Student: What is the target, and where is the antibody meant to sit?

Tutor: It is an alkaline proteinase inhibitor/outer membrane lipoprotein Omp19 domain-containing protein from Alphaproteobacteria. The site spans helices, strands and loops, mixing charged and hydrophobic side chains. Every structure here, and every gain, loss or tie, is a computed estimate rather than a measurement.

Student: The target sequence is: MKWAAVMAVAMAISSAASGQTLKLMDLVDPAMLKDIYGAWELQDAKGRKRCRVVLKSESTIGGSQIDVAKDCARTFPVMDEIAAWRLYEGWTIGFADATRKLRIRFSTPDNRYVAEPETDGIFTIVKK

The starting antibody Fv is: VH: EVKLEESGGGLVQPGRSMKLSCVASGFDFSDHSINWVRQSPEKGLEWIAQILSKDMGYETYYSDSVKGRFTISRDDSKSSVYLQMKNLRSEDMGIYYCTWEGVKSENWGQGTSVTVSS VL: DVVMTQTPLSLPVSLGDQASISCRSSQSFPNKYDLVLLHWYLQKPGQSPKLLIHRVSNRASGVPDRFSGSGSGTDFTLKISRVEAEDLGVYFCSQAVTLPFTFGGGTKLELK

Backbone model:
């Protein structure tokens, strides 16, 4: 958690431009990636709608495997289409669909991941 | 309406090079992956290559049969995708299509014919 | 590579018949997300393939409801409830789940 926060600040200073050409994060220390892998919760702005995902290390076309909870699409319909996740410079987490189109990105300007665009009301993703 | 138009095919001798082009309109080209697929009587439909969008890093993927010989590229400012084919073989003969795909839709161009003959 | 095997290779029919075309993959596709990129195409003479069914069972825009797709695991089926003249041509299945993306060998739907 503290390493991720420090790296997030450093990556924000490196200015991976939001909404422009995203650059995949180069190889990082595996210990730092350990804080990214695992269970996360998508939430709307008020925290009333929630669902869980698991960010996995195993490869798939378009990035790394993501497990989306079976009921997640009822809460956030776009999640029915998400098939992979990837990490970009600036600690941006991207969710891609099965045709390898980037659908949602989560940036961390203030030590929390905020969605851009805000699709189906998804506002943030929180590590569990 | 979505339109894909291939060009640049024709007759080529074995071992030579050829560059195919595909011009797209009617959708947000820069947001989508683009593929090349070829069709021949002997091998049917074969996926050849894919290039991802800008936001996906312009990553490329190739079938083993063309890896190292073919290069896919795109120019989003021209809404165009290209296939540079080097060291062509008789088994590369066929109709080459570019395709656009989304989760719920997919469009193919009309195709451009590549004949590899001495 | 995932091999997509279609049967039959040729399907002679009379107009109004039901038709059923099978596509079998050499590897199972997990269905944990309902995102099995298994598609069906129709290619009419002199034309490029056109998408008919995407993700196993979803009809593409403008495709009549006499077409239906189903299946899971390794076994997938395209059905036409009442064949019309415009349905004649070659049908292909494809998978875009794993690299390389692969196509079936085709099934020719033709008049008896």
């Amino acid at each position: 958690m503290k390493w991720a926060a420090v790296m997030a600040v450093a990556m924000a200073i490196s200015s991976a431009a939001s909404g422009q050409t995203l650059k995949l994060m180069d190889l990082v220390d595996p210990a730092m990636l350990k804080d990214i892998y695992g269970a996360w919760e998508l939430q709307d702005a008020k925290g009333r709608k929630r669902c869980r995902v698991v960010l996995k290390s195993e490869s798939t076309i378009g990035g790394s495997q993501i497990d989306v909870a079976k009921d997640c699409a009822r809460t956030f319909p776009v999640m029915d289409e998400i098939a992979a996740w990837r990490l970009y410079e600036g600690w941006t987490i991207g969710f891609a669909d099965a045709t390898r189109k980037l659908r949602i990105r989560f940036s961390t300007p203030d030590n929390r991941y905020v969605a851009e665009p805000e699709t189906d009301g998804i506002f943030t993703i929180v590590k569990k | 309406e979505v339109k894909l138009e291939e060009s640049g095919g024709g007759l080529v001798q074995p071992g030579r090079s050829m560059k195919l082009s595909c011009v797209a309109s009617g959708f947000d080209f820069s947001d989508h992956s683009i593929n090349w697929v070829r069709q021949s009587p002997e091998k049917g439909l074969e996926w050849i290559a894919q290039i991802l969008s800008k936001d996906m890093g312009y990553e490329t993927y190739y079938s083993d049969s063309v890896k190292g010989r073919f290069t896919i590229s795109r120019d989003d400012s021209k809404s165009s995708v290209y296939l540079q084919m080097k060291n062509l073989r008789s088994e590369d003969m066929g109709i080459y299509y570019c395709t656009w795909e989304g989760v719920k839709s997919e469009n193919w161009g009309q195709g451009t014919s590549v004949t590899v003959s001495s | 590579d995932v091999v997509m095997t279609q049967t039959p290779l040729s399907l002679p029919v009379s107009l109004g018949d039901q038709a059923s075309i099978s596509c079998r993959s050499s590897q199972s596709f997990p269905n944990k997300y309902d995102l099995v990129l298994l598609h069906w195409y129709l290619q009419k003479p002199g034309q490029s393939p056109k998408l008919l069914i995407h993700r196993v069972s979803n009809r593409a825009s403008g495709v009549p409801d006499r077409f239906s797709g189903s299946g899971s695991g390794t076994d997938f089926t395209l059905k036409i409830s009442r064949v019309e003249a415009e349905d004649l041509g070659v049908y292909f299945c494809s998978q875009a789940v794993t690299l390389p993306f692969t196509f079936g060998g085709g099934t020719k739907l033709e008049l008896k």

I number sequentially along each chain, and each step builds on the best design so far. Does heavy-chain Val103Leu with light-chain Leu35Phe improve complementarity at the interface?

Tutor: No, predicted binding worsens. Both original side chains rest against target Glu81, with the valine also reaching Asp97 and the leucine Ala83. The variant cannot be placed reliably, so its contacts offer no explanation, and both swaps are dropped.

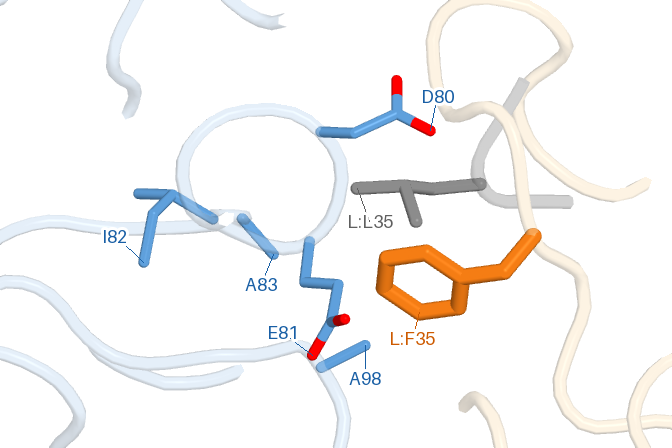
Light-chain Leu35Phe near target Glu81 and Ala83, with the old side chain gray, the new one orange and target residues blue. Each close-up shows one of several predicted models, with close polar atoms joined by dashes; the text follows the consensus of the predictions, so the two can differ.

Student: Give a verdict on heavy-chain Leu52Asp/Lys54Gln/Val103Asp: tighter, looser, or the same?

Tutor: Looser, by prediction. Heavy-chain Leu52 lies against target Arg100, Lys54 against target Thr21, and Val103 against target Glu81 and Asp97. An aspartate beside those two acids might be repelled, but no dependable pose confirms that.

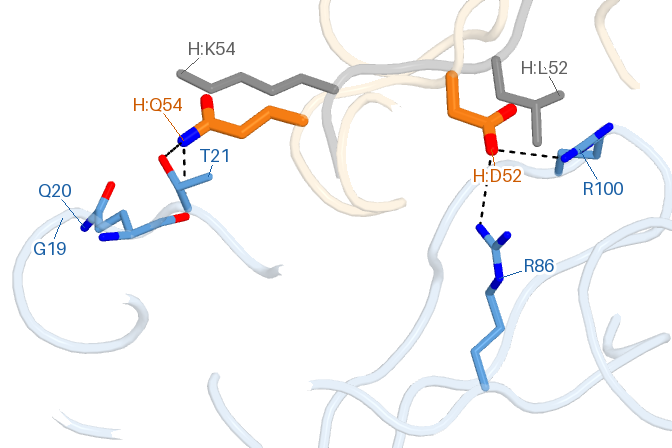
Heavy-chain Leu52Asp/Lys54Gln near target Thr21, Arg86 and Arg100.

Student: I only have budget for variants that improve binding. Does heavy-chain Ser33Lys with light-chain Leu35Met/Leu37Val qualify?

Tutor: It doesn't; computed binding goes down sharply. The serine hydrogen-bonds to the backbone of target Thr99, and the leucines cover target Glu81, Ala83 and Ala98. A long lysine may not fit where serine does, though the variant's placement is uncertain and any of the swaps could be responsible.

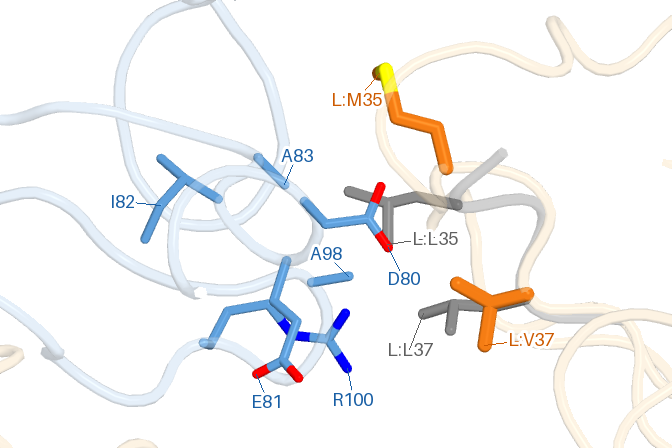
Light-chain Leu35Met/Leu37Val, laid onto the earlier pose, near target Glu81, Ala83 and Ala98.

Student: Would moving to heavy-chain Gly102Leu with light-chain Phe101Arg improve our hit?

Tutor: No, it is a large predicted setback, with no trustworthy pose. The glycine only grazes target Thr99, while the phenylalanine leans on target Ile61. Arginine is plausibly a poor partner for that hydrophobic side chain, and replacing glycine may also strain its loop.

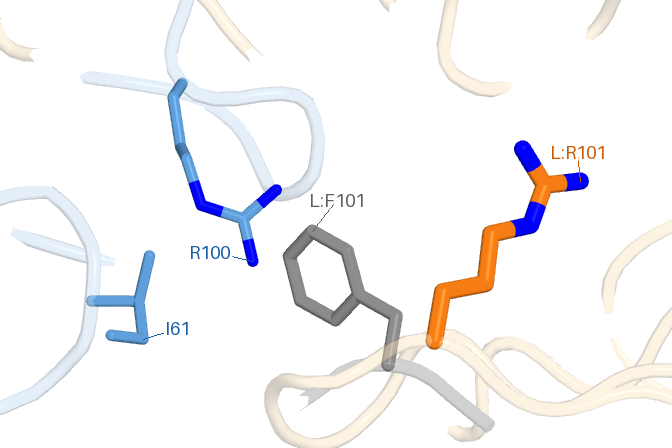
Light-chain Phe101Arg near target Ile61 and Arg100.

Student: Does heavy-chain Leu52Phe/Val103Tyr improve the fit to the target?

Tutor: Yes, modelled binding improves, and both swaps carry forward. The phenylalanine keeps the contact with target Arg100 and adds Gly62. The tyrosine stays on target Glu81 but leaves Asp97, and heavy-chain Ser33 loses its hydrogen bond. Broad aromatic surfaces may outweigh those losses, though neither swap can be credited alone.

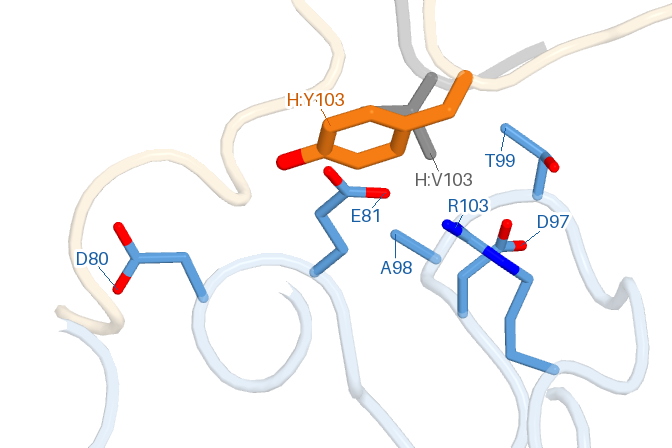
Heavy-chain Val103Tyr near target Glu81 and Asp97.

Student: Is heavy-chain Phe52Val/Glu101Tyr with light-chain Phe101Ser tighter, looser, or the same?

Tutor: Much looser, as computed. In the best design so far, heavy-chain Phe52 meets target Gly62 and Arg100, light-chain Phe101 meets target Ile61 and Arg100, and heavy-chain Glu101 brushes target Thr99 and Arg100. Removing both rings probably strips away useful packing, but the variant has no reliable pose to inspect.

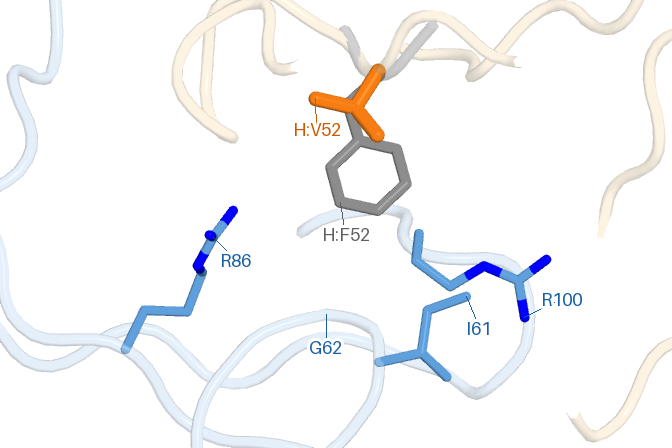
Heavy-chain Phe52Val, laid onto the earlier pose, near target Ile61, Gly62 and Arg100.

Student: Does heavy-chain Met56Thr with light-chain Leu35His qualify for my budget?

Tutor: It doesn't; predicted binding falls steeply. The methionine nestles among target Gly62, Arg86, Ala96, Arg100 and Leu102, and its backbone hydrogen-bonds to Arg86. Short, branched threonine is unlikely to fill that space. However, histidine also replaces the leucine on target Glu81 and Ala83, and the new arrangement is unresolved.

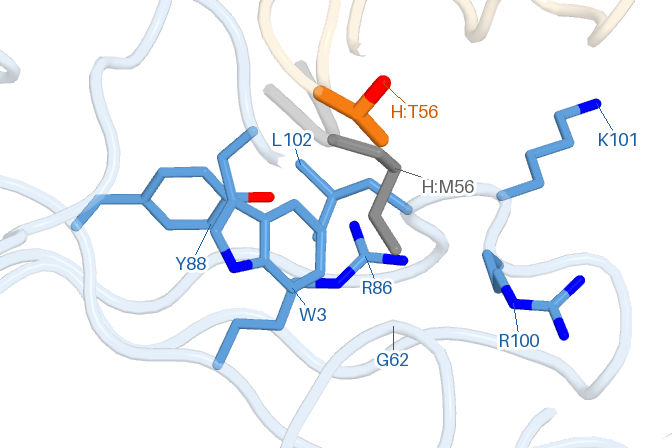
Heavy-chain Met56Thr near target Gly62, Arg86, Arg100 and Leu102.

Student: Would switching to light-chain Lys32Asp improve our hit?

Tutor: No, it is predicted to be a lateral change, so lysine stays. In the best design so far it holds no steady contact, and aspartate merely skims target Lys70. With neither engaged, reversing the charge seems to matter little.

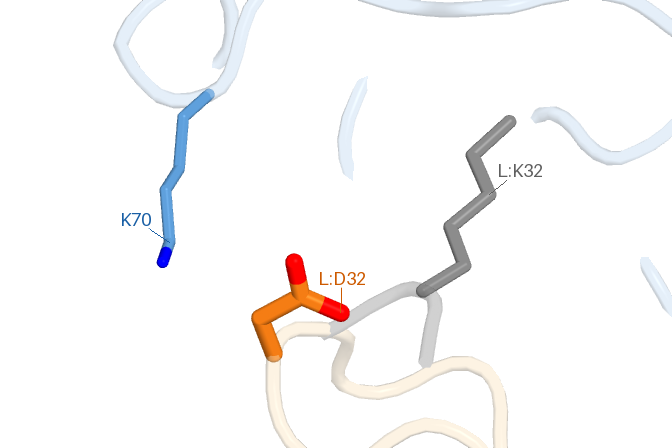
Light-chain Lys32Asp near target Lys70, with the old binder laid onto the new pose.

Student: Does heavy-chain Lys54Thr/Asp55Phe improve complementarity?

Tutor: No, computed binding worsens. Threonine gives up the lysine's hydrogen bond and packing with target Thr21. Phenylalanine keeps the backbone hydrogen bond to target Tyr88 and the contact with Leu102, and adds Leu22. Meanwhile heavy-chain Phe52 gains target Ile61, but heavy-chain Met56 loses target Leu102. The added hydrophobic contacts apparently fail to repay the losses.

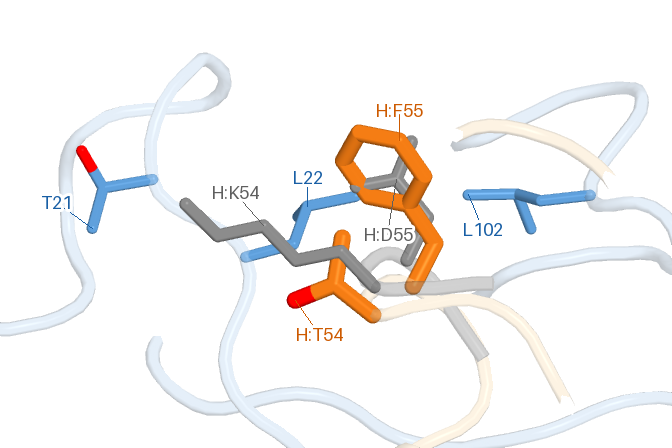
Heavy-chain Lys54Thr/Asp55Phe near target Thr21, Leu22 and Leu102.

Student: What is the verdict on light-chain Asp34Ser: tighter, looser, or the same?

Tutor: Tighter, by prediction, and the swap is kept. The aspartate sits close to target Asp80, negative against negative. Serine instead settles against Asp80 and hydrogen-bonds to both its side chain and its backbone. Trading repulsion for hydrogen bonds likely explains the gain, even though heavy-chain Phe52 slips off target Gly62.

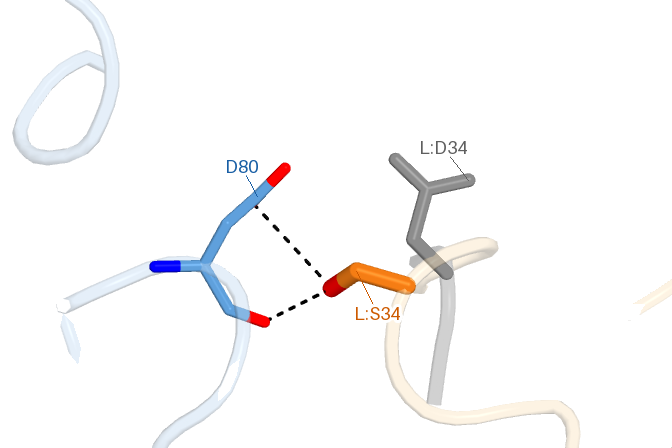
Light-chain Asp34Ser beside target Asp80.

Student: Does heavy-chain Phe52Met with light-chain Phe101Leu earn a place in the budget?

Tutor: It doesn't; modelled binding drops a long way. Before this step, both rings press on target Ile61 and Arg100. Methionine keeps only Arg100, and leucine scarcely reaches Ile61. The antibody shifts: heavy-chain Asp31 gains a salt bridge to target Lys101 and heavy-chain His32 a hydrogen bond to target Thr99, while heavy-chain Met56 and Glu101 lose packing. This suggests that hydrophobicity alone cannot replace the pair of rings.

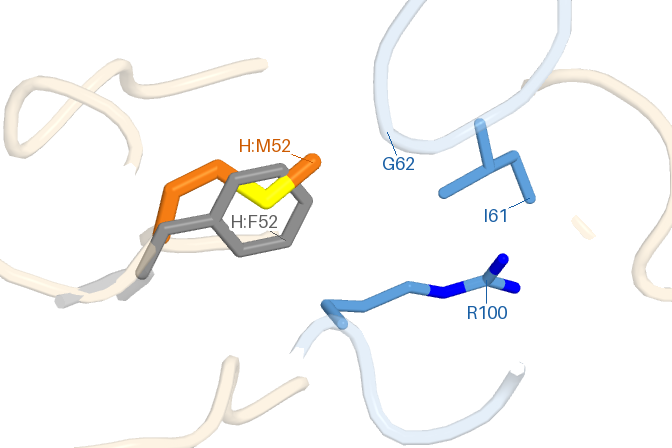
Heavy-chain Phe52Met near target Ile61, Gly62 and Arg100.

Student: Would adopting light-chain Leu35Val improve our hit?

Tutor: No, it is a predicted setback. Leucine contacts target Ala83, whereas valine touches Ala98 instead, and light-chain Ser34 loses its packing on target Asp80. Leucine's extra reach may help seat this loop.

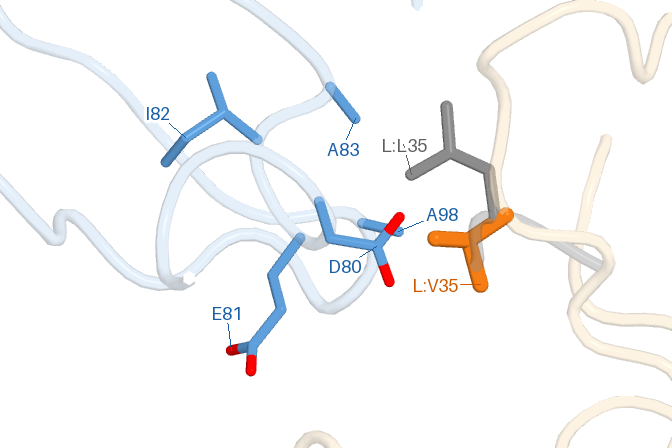
Light-chain Leu35Val near target Asp80, Ala83 and Ala98.

Student: Does heavy-chain Lys54Thr/Glu101Asn make the interface more complementary?

Tutor: No, expected binding worsens greatly. The lysine now only brushes target Thr21, and threonine does likewise with Thr21 and Leu22. The glutamate rests on target Thr99, which asparagine hardly reaches. These small changes don't explain so large a drop, although losing a negative charge near target Arg100 might contribute.

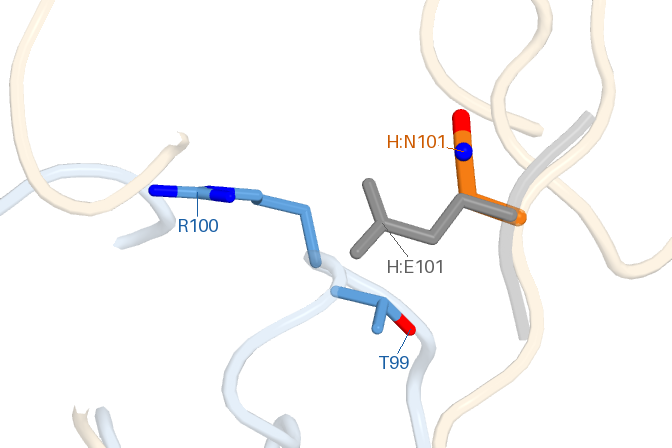
Heavy-chain Glu101Asn near target Thr99 and Arg100.

Student: And light-chain Pro30Leu/Lys32Arg/Val36Ile: tighter, looser, or the same?

Tutor: Tighter, as computed, and all three swaps are kept. Lysine only grazes target Val68, Met79 and Asp80. Arginine lies against Val68 and hydrogen-bonds to the backbones of target Met79, Asp80 and Ile82, as its forked tip can serve several carbonyls at once. Heavy-chain Phe52 regains target Gly62, and light-chain Leu35 regains target Glu81. Light-chain positions 30 and 36 make no steady contact before or after, but may shape the loop, so arginine cannot take sole credit.

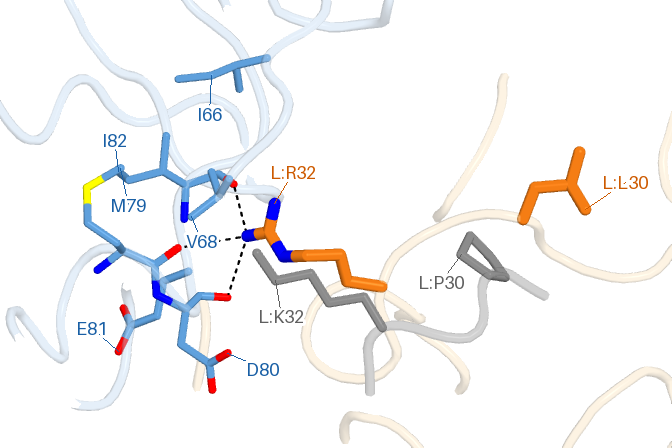
Light-chain Pro30Leu/Lys32Arg with target Val68, Met79, Asp80 and Ile82.

Student: Which design is best overall?

Tutor: The one combining heavy-chain Leu52Phe/Val103Tyr with light-chain Pro30Leu/Lys32Arg/Asp34Ser/Val36Ile. It is predicted to bind far better than the start, and its interface is modelled with confidence. Its sequence is: VH: EVKLEESGGGLVQPGRSMKLSCVASGFDFSDHSINWVRQSPEKGLEWIAQIFSKDMGYETYYSDSVKGRFTISRDDSKSSVYLQMKNLRSEDMGIYYCTWEGYKSENWGQGTSVTVSS VL: DVVMTQTPLSLPVSLGDQASISCRSSQSFLNRYSLILLHWYLQKPGQSPKLLIHRVSNRASGVPDRFSGSGSGTDFTLKISRVEAEDLGVYFCSQAVTLPFTFGGGTKLELK

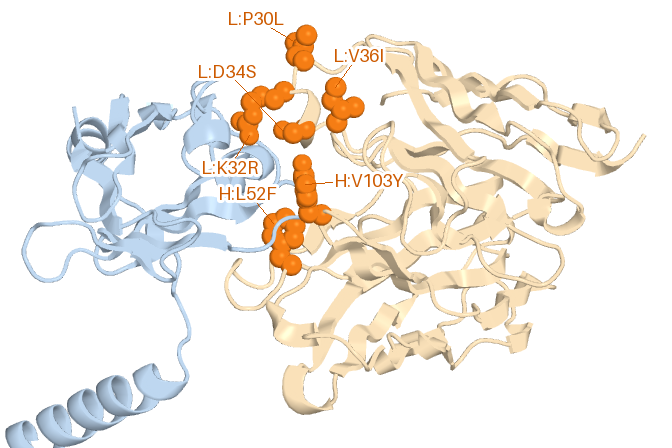
The final complex, with the target pale blue, the binder pale orange and side chains that differ from the start as orange spheres.

Student: So what does this target want from a binder?

Tutor: Around target Ile61, Gly62 and Arg100, the predictions favor aromatic rings at heavy-chain 52 and light-chain 101, with a long, flexible methionine at heavy-chain 56 reaching target Ala96 and Leu102. Acids complement the nearby arginines: in the final model, heavy-chain Glu59 pairs with target Arg86, and heavy-chain Glu101 with target Arg100.

Along target Met79 to Ala83, they favor hydrogen-bond donors and well-sized packing: arginine at light-chain 32, a small neutral serine at light-chain 34, leucine at light-chain 35 and tyrosine at heavy-chain 103.

Single swaps argue against an acid at light-chain 34, facing target Asp80, and against shortening light-chain Leu35 to valine. Combined swaps, where blame is less certain, argue against giving up the paired phenylalanines, heavy-chain Met56 or heavy-chain Glu101.